# A nanobody against universal stress protein UspA

The target was universal stress protein UspA from Paracoccaceae.

Target sequence: MYRKIVFPVDLTHIDQLARALQTAIDLALHYKAEICFLGVTGTAPSAIARTPHDYENKLAAFASEQGLAHGLTTSFKACLSHDPTIDTDKTLLAAIEELGGDLVVMQTHAPQALDYVWAGHGDTIAARSQASVFLVR

Starting nanobody, numbered sequentially along the chain: EVQLVESGGGVVQPGGSLRLSCAASGSISSFDIMAWYRQAPGKQRELVALITLGGNINSADSVKGRFTISRVNAKDTVYLQMNSLRPEDTALYYCYMEKVYDGEIINYWGQGTLVTVSS

Predicted structure:
């Protein structure tokens, strides 16, 4: 049924995404689908990465870890956002289409992480994407 | 090129313990993922445990609670502490390390060390 799952991830808040991540892993194992971990970063240094290149390497390593740990084919895409308050929906929608994802699994909010980068964007993705969308609460 | 050399394998009785060591010819702090795999006769190679540079650990369900992966950066060595060994743990154990360089995965395998669990 599904062949390519897109999982929007926030590397600074992985602990808050455990249910969504496990959901994506379980579905990928069931359908023998691959998972693409989709991240977004700005140009300024952050706690997780000093540069966009450093962020990309950390996202790649995270995707590899998940693939090795669960026996899954995984990939990643790091998107650069110049203004995350304005272009995050556009960036996410464009990336899903570019990746050819047929299912998006994402955490809708993270109550203990006020700066969760994908918070509140799931509604737009569900309304506007051609992909199936699984929003995890 | 980095070389990985495993040691510590041998013959042990059920319920016994072994500690495997994997010595790297270069700094293990440059690797993003370090792991142990095993291959029993006639079976596919399988992940036993991995540890990331950040300290995250994942272990196969079959070894959880019995095997512990660790690393000592100062010695450029990764360890697998194997407790409560069972006959089904008999296998050739391989060290694996990988790093991301320019978005590409570069990986290395050791030659393996044999663990035999029998009375």
């Amino acid at each position: 049924m599904y062949r390519k799952i897109v999982f929007p991830v926030d590397l600074t808040h992985i602990d808050q995404l455990a249910r969504a991540l496990q959901t994506a892993i379980d579905l990928a194992l069931h359908y023998k689908a691959e998972i693409c971990f989709l991240g977004v970063t700005g140009t300024a240094p952050s706690a997780i990465a000093r540069t966009p290149h450093d962020y990309e390497n950390k996202l790649a390593a995270f995707a590899s870890e998940q693939g090795l740990a669960h026996g899954l084919t995984t990939s990643f895409k790091a998107c650069l956002s110049h203004d995350p308050t304005i272009d995050t929906d556009k960036t996410l929608l464009a990336a899903i289409e570019e990746l050819g994802g047929d299912l998006v699994v994402m955490q809708t909010h993270a109550p203990q992480a006020l700066d969760y980068v994908w918070a509140g964007h799931g509604d737009t993705i569900a309304a506007r994407s051609q992909a199936s969308v699984f929003l995890v609460r | 090129e980095v070389q990985l050399v495993e040691s510590g394998g041998g013959v042990v009785q059920p319920g016994g313990s072994l500690r495997l060591s994997c010595a790297a010819s270069g700094s293990i702090s440059s690797f993003d993922i370090m792991a142990w795999y095993r291959q029993a006769p006639g079976k596919q190679r399988e992940l036993v445990a991995l540890i990331t540079l950040g300290g995250n650990i994942n272990s196969a369900d079959s070894v959880k609670g019995r095997f512990t992966i660790s690393r000592v950066n100062a010695k450029d060595t990764v360890y697998l502490q194997m407790n409560s060994l069972r006959p089904e743990d008999t296998a050739l154990y391989y060290c694996y390390m990988e790093k991301v360089y320019d978005g590409e995965i570069i990986n290395y395998w050791g030659q393996g060390t044999l663990v035999t669990v029998s009375s």

All structures and binding effects here were model predictions, and experiments might tell a different story.

1. The first variant changed the nanobody's L to Y at position 50, Y to F at position 96 and G to D at position 103. L50, in CDR2, had rested against target L68 and A69, while in CDR3, Y96 grazed target L68 and G103 grazed target N57 and F76. Computed binding went down sharply, and the starting design remained the incumbent. No reliable binding pose emerged. Bulk at 50 or charge at 103 may have been responsible.

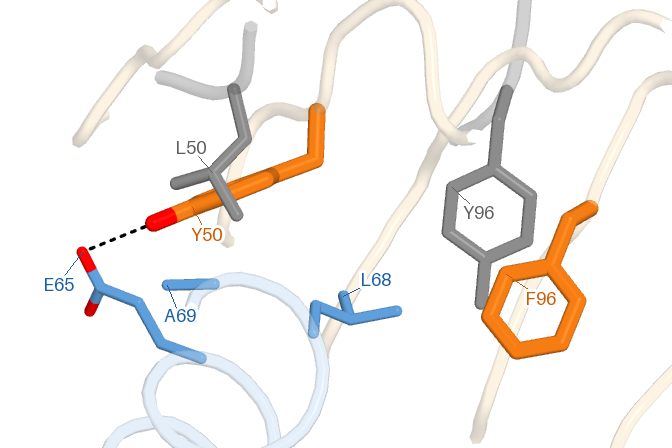
L to Y at position 50 and Y to F at position 96 near target E65, L68 and A69, with old side chains gray, new ones orange and target residues blue. These views use one predicted model apiece and draw its polar contacts as dashes; a bond that most other predictions lack is treated as absent in the text.

2. Next came T to I at position 52 and V to L at position 100. T52 had lain against target E65, and V100 against target N57, A60 and A61. The pair was predicted to impair binding severely, leaving no convincing pose. Isoleucine may have been too greasy beside a glutamate, or leucine the wrong shape.

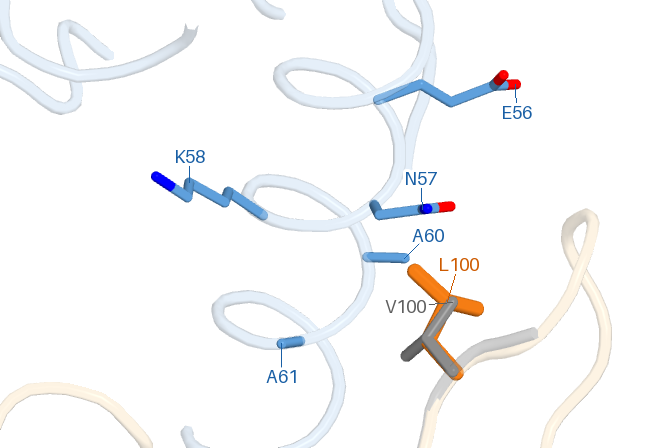
V to L at position 100, overlaid on the incumbent's pose, with target N57, A60 and A61.

3. This variant combined D to N at position 32, which contacted target A61 from CDR1, with L to F at position 50, over target L68 and A69. It underperformed in silico. N32 still met A61, and F50 reached target E65 as well, but the nanobody's D102 lost its hydrogen bond to target H53. The larger ring perhaps shifted the nanobody enough to disturb that distant bond.

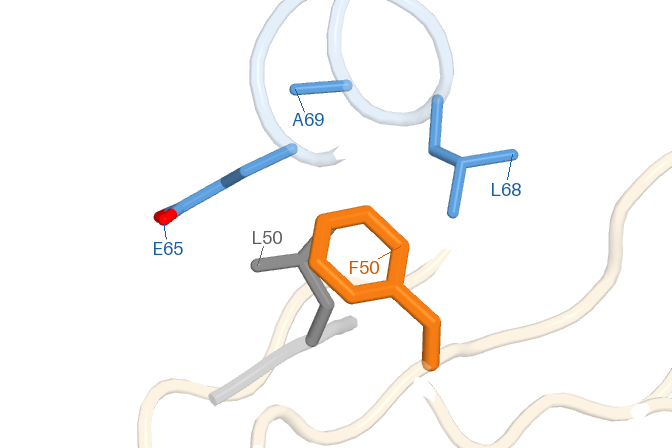
L to F at position 50, with target E65, L68 and A69.

4. The mutations here were M to T at position 34 and V to I at position 100. M34 had no lasting target contact, while V100 sat on target N57, A60 and A61. Computed binding went up, and this variant became the incumbent. T34 stayed off the interface, and I100 touched the same residues as valine. Isoleucine keeps valine's branch near the backbone and adds a carbon, which may have covered the small alanines better, although T34 could also have contributed.

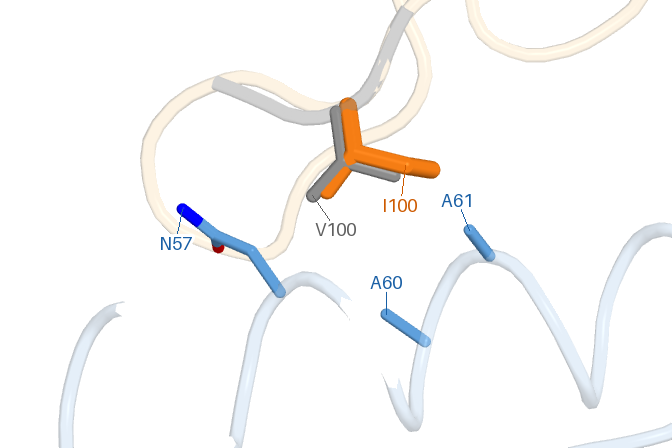
V to I at position 100, with target N57, A60 and A61.

5. E to Q at position 98 was paired with I to V at position 100. E98 had hydrogen-bonded to target S64, and I100 had covered target N57, A60 and A61. The variant was predicted to bind far more weakly and could not be placed with confidence. Since valine had supported a pose in the starting design, suspicion fell on Q98, whose neutral amide accepts hydrogen bonds less strongly than a carboxylate.

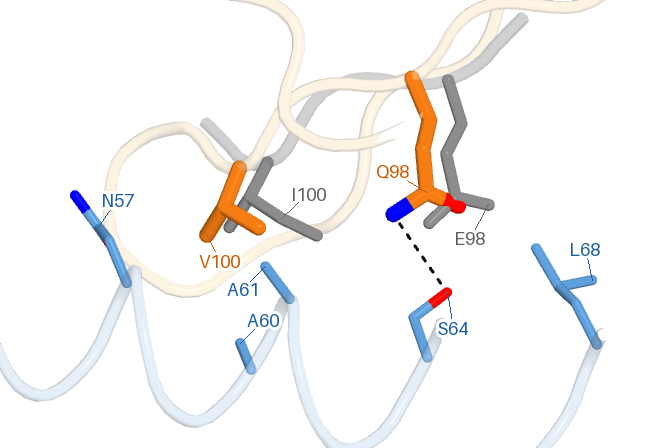
E to Q at position 98 and I to V at position 100, with target N57, A60, A61 and S64.

6. The same sites, facing target S64 and the patch around A60, received E to I at position 98 and I to H at position 100. These mutations were expected to hurt badly, and no dependable pose resulted. An isoleucine side chain cannot hydrogen-bond to serine, and a polar histidine ring probably suited the alanines poorly.

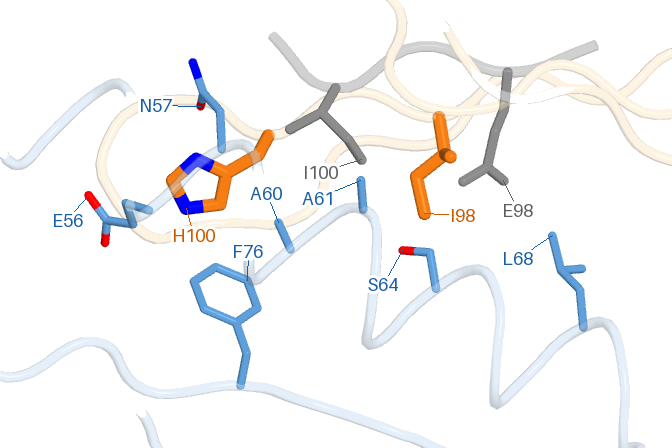
E to I at position 98 and I to H at position 100, with target N57, A60, A61 and S64.

7. This variant carried L to I at position 50 and G to L at position 103. L50 lay on target L68 and A69, and in the incumbent the backbone of G103 hydrogen-bonded to target N57. Computed binding fell steeply, with no trustworthy pose. Leucine may have crowded a spot where the loop ran close to the target, or the different branching at 50 may have spoiled the fit.

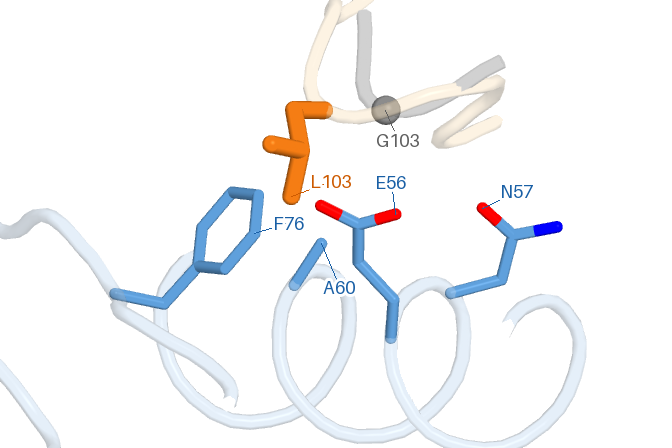
G to L at position 103, overlaid on the incumbent's pose, with target E56, N57, A60 and F76.

8. Then came S to G at position 30, in CDR1, and L to I at position 53, in CDR2. Neither original residue touched the target consistently. Predicted binding was essentially unchanged, and the incumbent stayed. The new residues also remained off the interface, which probably explained the indifference.

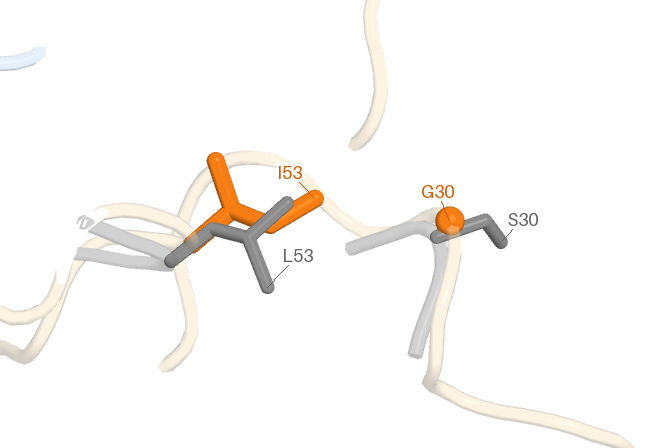
S to G at position 30 and L to I at position 53, with no target residue close enough to draw.

9. D to F at position 32 was joined by Y to W at position 96. D32 had leaned on target A61, and Y96 had only brushed target L68. The variant underperformed by a wide margin in silico and had no credible pose. Both mutations added bulk, which the space against the target helix may not have accommodated.

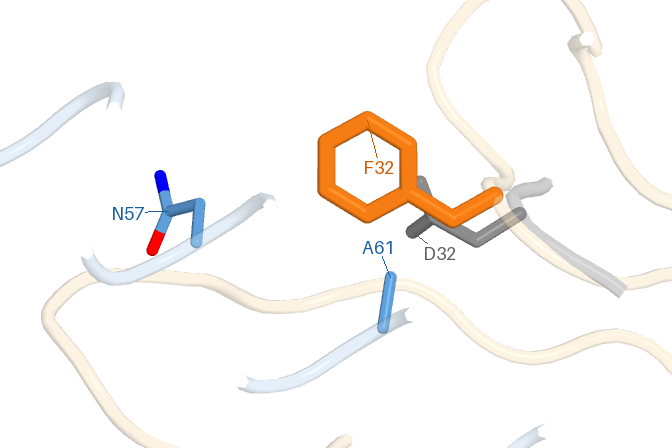
D to F at position 32, with target N57 and A61.

10. S to G at position 30 and L to I at position 53 returned, now with Y to V at position 101. None of the old residues made lasting target contact. The combination was predicted to improve binding, and all three mutations entered the new incumbent. Since the first two had been neutral in variant 8, V101 appeared to make the difference. It stayed off the target too, so contacts did not explain the gain. An effect on the shape of CDR3 was one possibility.

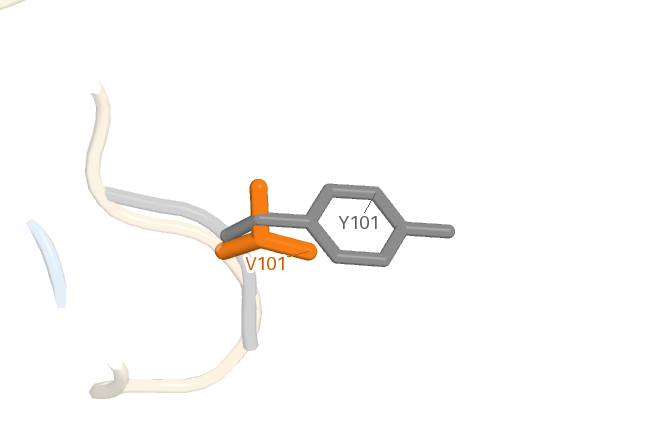
Y to V at position 101, with no target residue close enough to draw.

11. This variant made I to V at position 33, N to T at position 56 and N to Q at position 58. I33 had nestled against target S64, E65 and L68, and N56 had skimmed target E65. N58 now hydrogen-bonded to that glutamate and touched target A69. Computed binding dropped a long way, and the pose became uncertain. Shortening 33 may have left a gap, and lengthening 58 may have misplaced its amide.

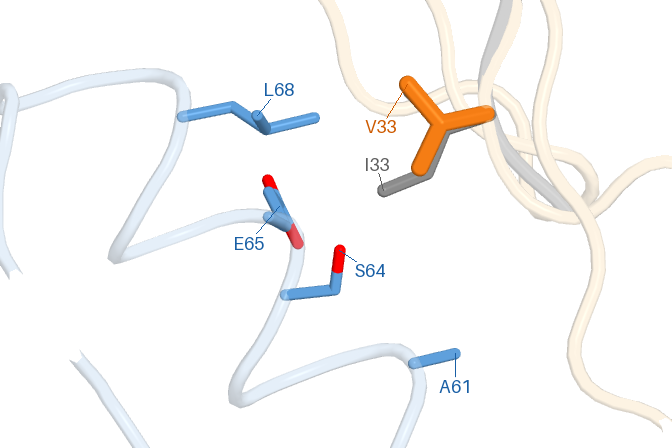
I to V at position 33, overlaid on the incumbent's pose, with target S64, E65 and L68.

12. The next mutations were D to N at position 102 and G to A at position 103. D102 had touched and hydrogen-bonded to target H53, while G103 bonded to target N57 through its backbone. The variant outperformed in silico and took over as incumbent. N102 kept the H53 interactions, so a negative charge seemed unnecessary there. A103 kept the backbone bond and gained contact with target E56 and F76. Its methyl group plausibly filled a small hollow, though the mutations were not tested separately.

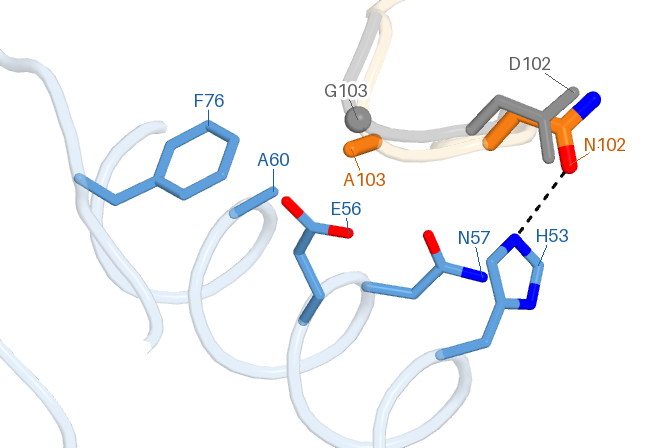
D to N at position 102 and G to A at position 103, with target H53, E56, N57 and F76.

13. I to S at position 33 came with T to L at position 52. I33 had spanned target S64, E65 and L68, and T52 had adjoined target E65. A large loss of binding was predicted, with no settled pose. Serine probably gave up nonpolar contact with L68, while leucine, like isoleucine in variant 2, put a larger hydrocarbon beside the glutamate.

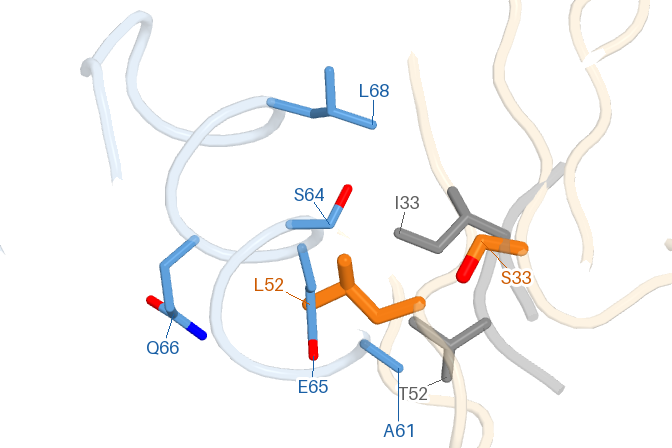
I to S at position 33 and T to L at position 52, overlaid on the incumbent's pose, with target S64, E65 and L68.

14. Here the mutations were I to G at position 33, against target S64, E65 and L68, and I to Q at position 105, which lightly touched target S64. They were expected to hurt greatly, and the nanobody could not be positioned reliably. Removing the well-seated side chain at 33 seemed the likelier cause.

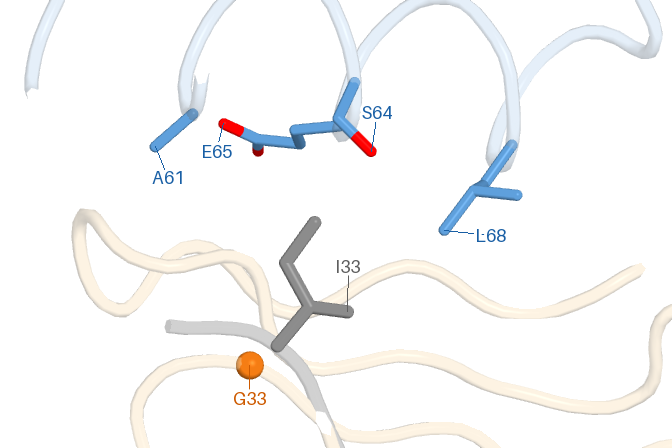
I to G at position 33, overlaid on the incumbent's pose, with target S64, E65 and L68.

15. This variant combined I to S at position 33, L to Q at position 50 and A to K at position 103. I33 and L50 had both contacted target L68, and A103 had sat against target E56 and F76 while bonding to N57. Predicted binding was much weaker, without a convincing pose. Polar replacements probably left L68 poorly covered, and lysine may have been too long despite the nearby glutamate.

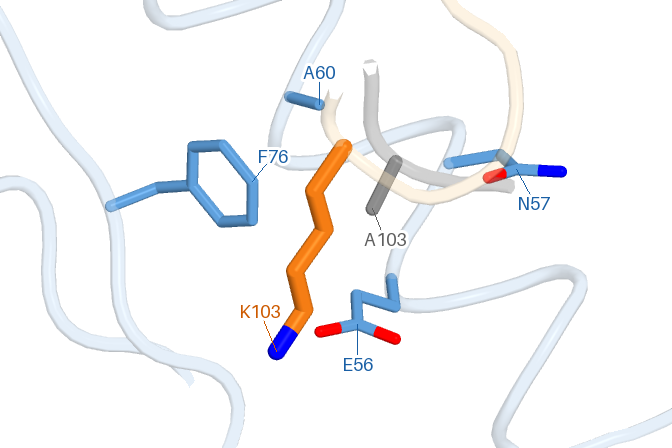
A to K at position 103, overlaid on the incumbent's pose, with target E56, N57 and F76.

16. N to S at position 102 accompanied A to V at position 103. N102 had hydrogen-bonded to target H53, and A103 had contacted target E56 and F76, with its backbone bonded to N57. Computed binding went down heavily. S102 merely brushed H53 and N57, while V103 kept the E56 and F76 contacts but lost the backbone bond. Serine was probably too short, and valine may have pushed the loop outward.

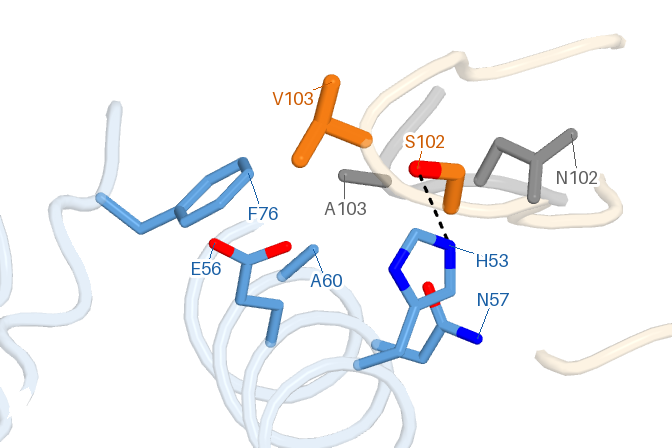
N to S at position 102 and A to V at position 103, with target H53, E56, N57 and F76.

17. N to Y at position 56 was tried with I to P at position 105. The old residues had only grazed target E65 and S64, respectively. The pair was predicted to impair binding severely, and no reliable pose remained. Such light contacts hardly explained the loss, but proline may have distorted CDR3, or tyrosine crowded E65.

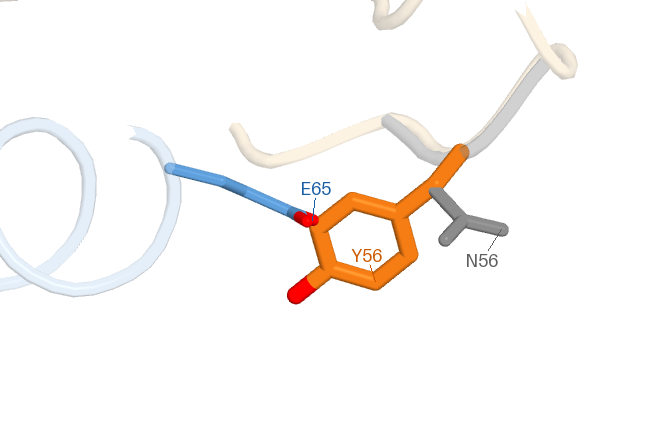
N to Y at position 56, with target E65.

The best design was variant 12, which had a confidently modelled interface and was predicted to bind far more tightly than the start. It carried G30, T34, I53, I100, V101, N102 and A103.

Final sequence: EVQLVESGGGVVQPGGSLRLSCAASGSISGFDITAWYRQAPGKQRELVALITIGGNINSADSVKGRFTISRVNAKDTVYLQMNSLRPEDTALYYCYMEKIVNAEIINYWGQGTLVTVSS

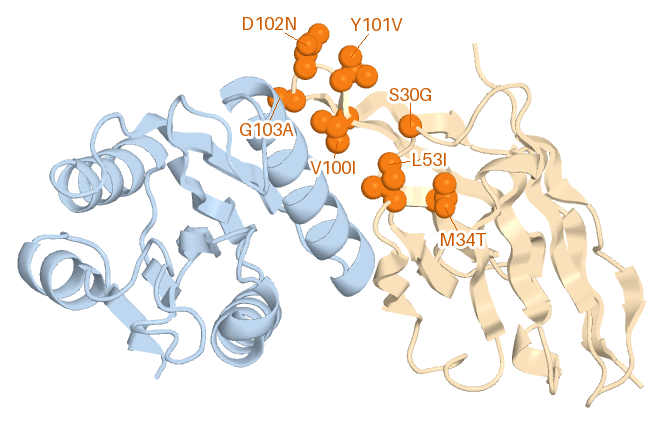
The whole final complex, with the target pale blue, the nanobody pale orange and side chains that differ from the start as orange spheres.

The predictions favored a nanobody fitted closely along the target's helical surface from H53 to A69, reaching F76 on a strand. At one end, they favored medium-sized nonpolar side chains, I33 and L50, over target L68. Nearby, small polar T52 and N58 met target E65, with N58 supplying a hydrogen bond. In the middle, D32 lay against target A61, the carboxylate of E98 bonded to target S64, and I100 covered target N57, A60 and A61. At the other end, they favored N102, long and polar enough to bond to target H53, and a small A103 that touched target E56 and F76 while its backbone bonded to N57. Away from the interface, valine was preferred to tyrosine at 101.

The predictions disfavored variants that shrank 33, put aromatic rings at 32 or 50, placed larger hydrocarbons at 52, removed the acid at 98, shortened 102 or went beyond alanine at 103. Because mutations came in groups, these cautions remained inferences about the individual positions.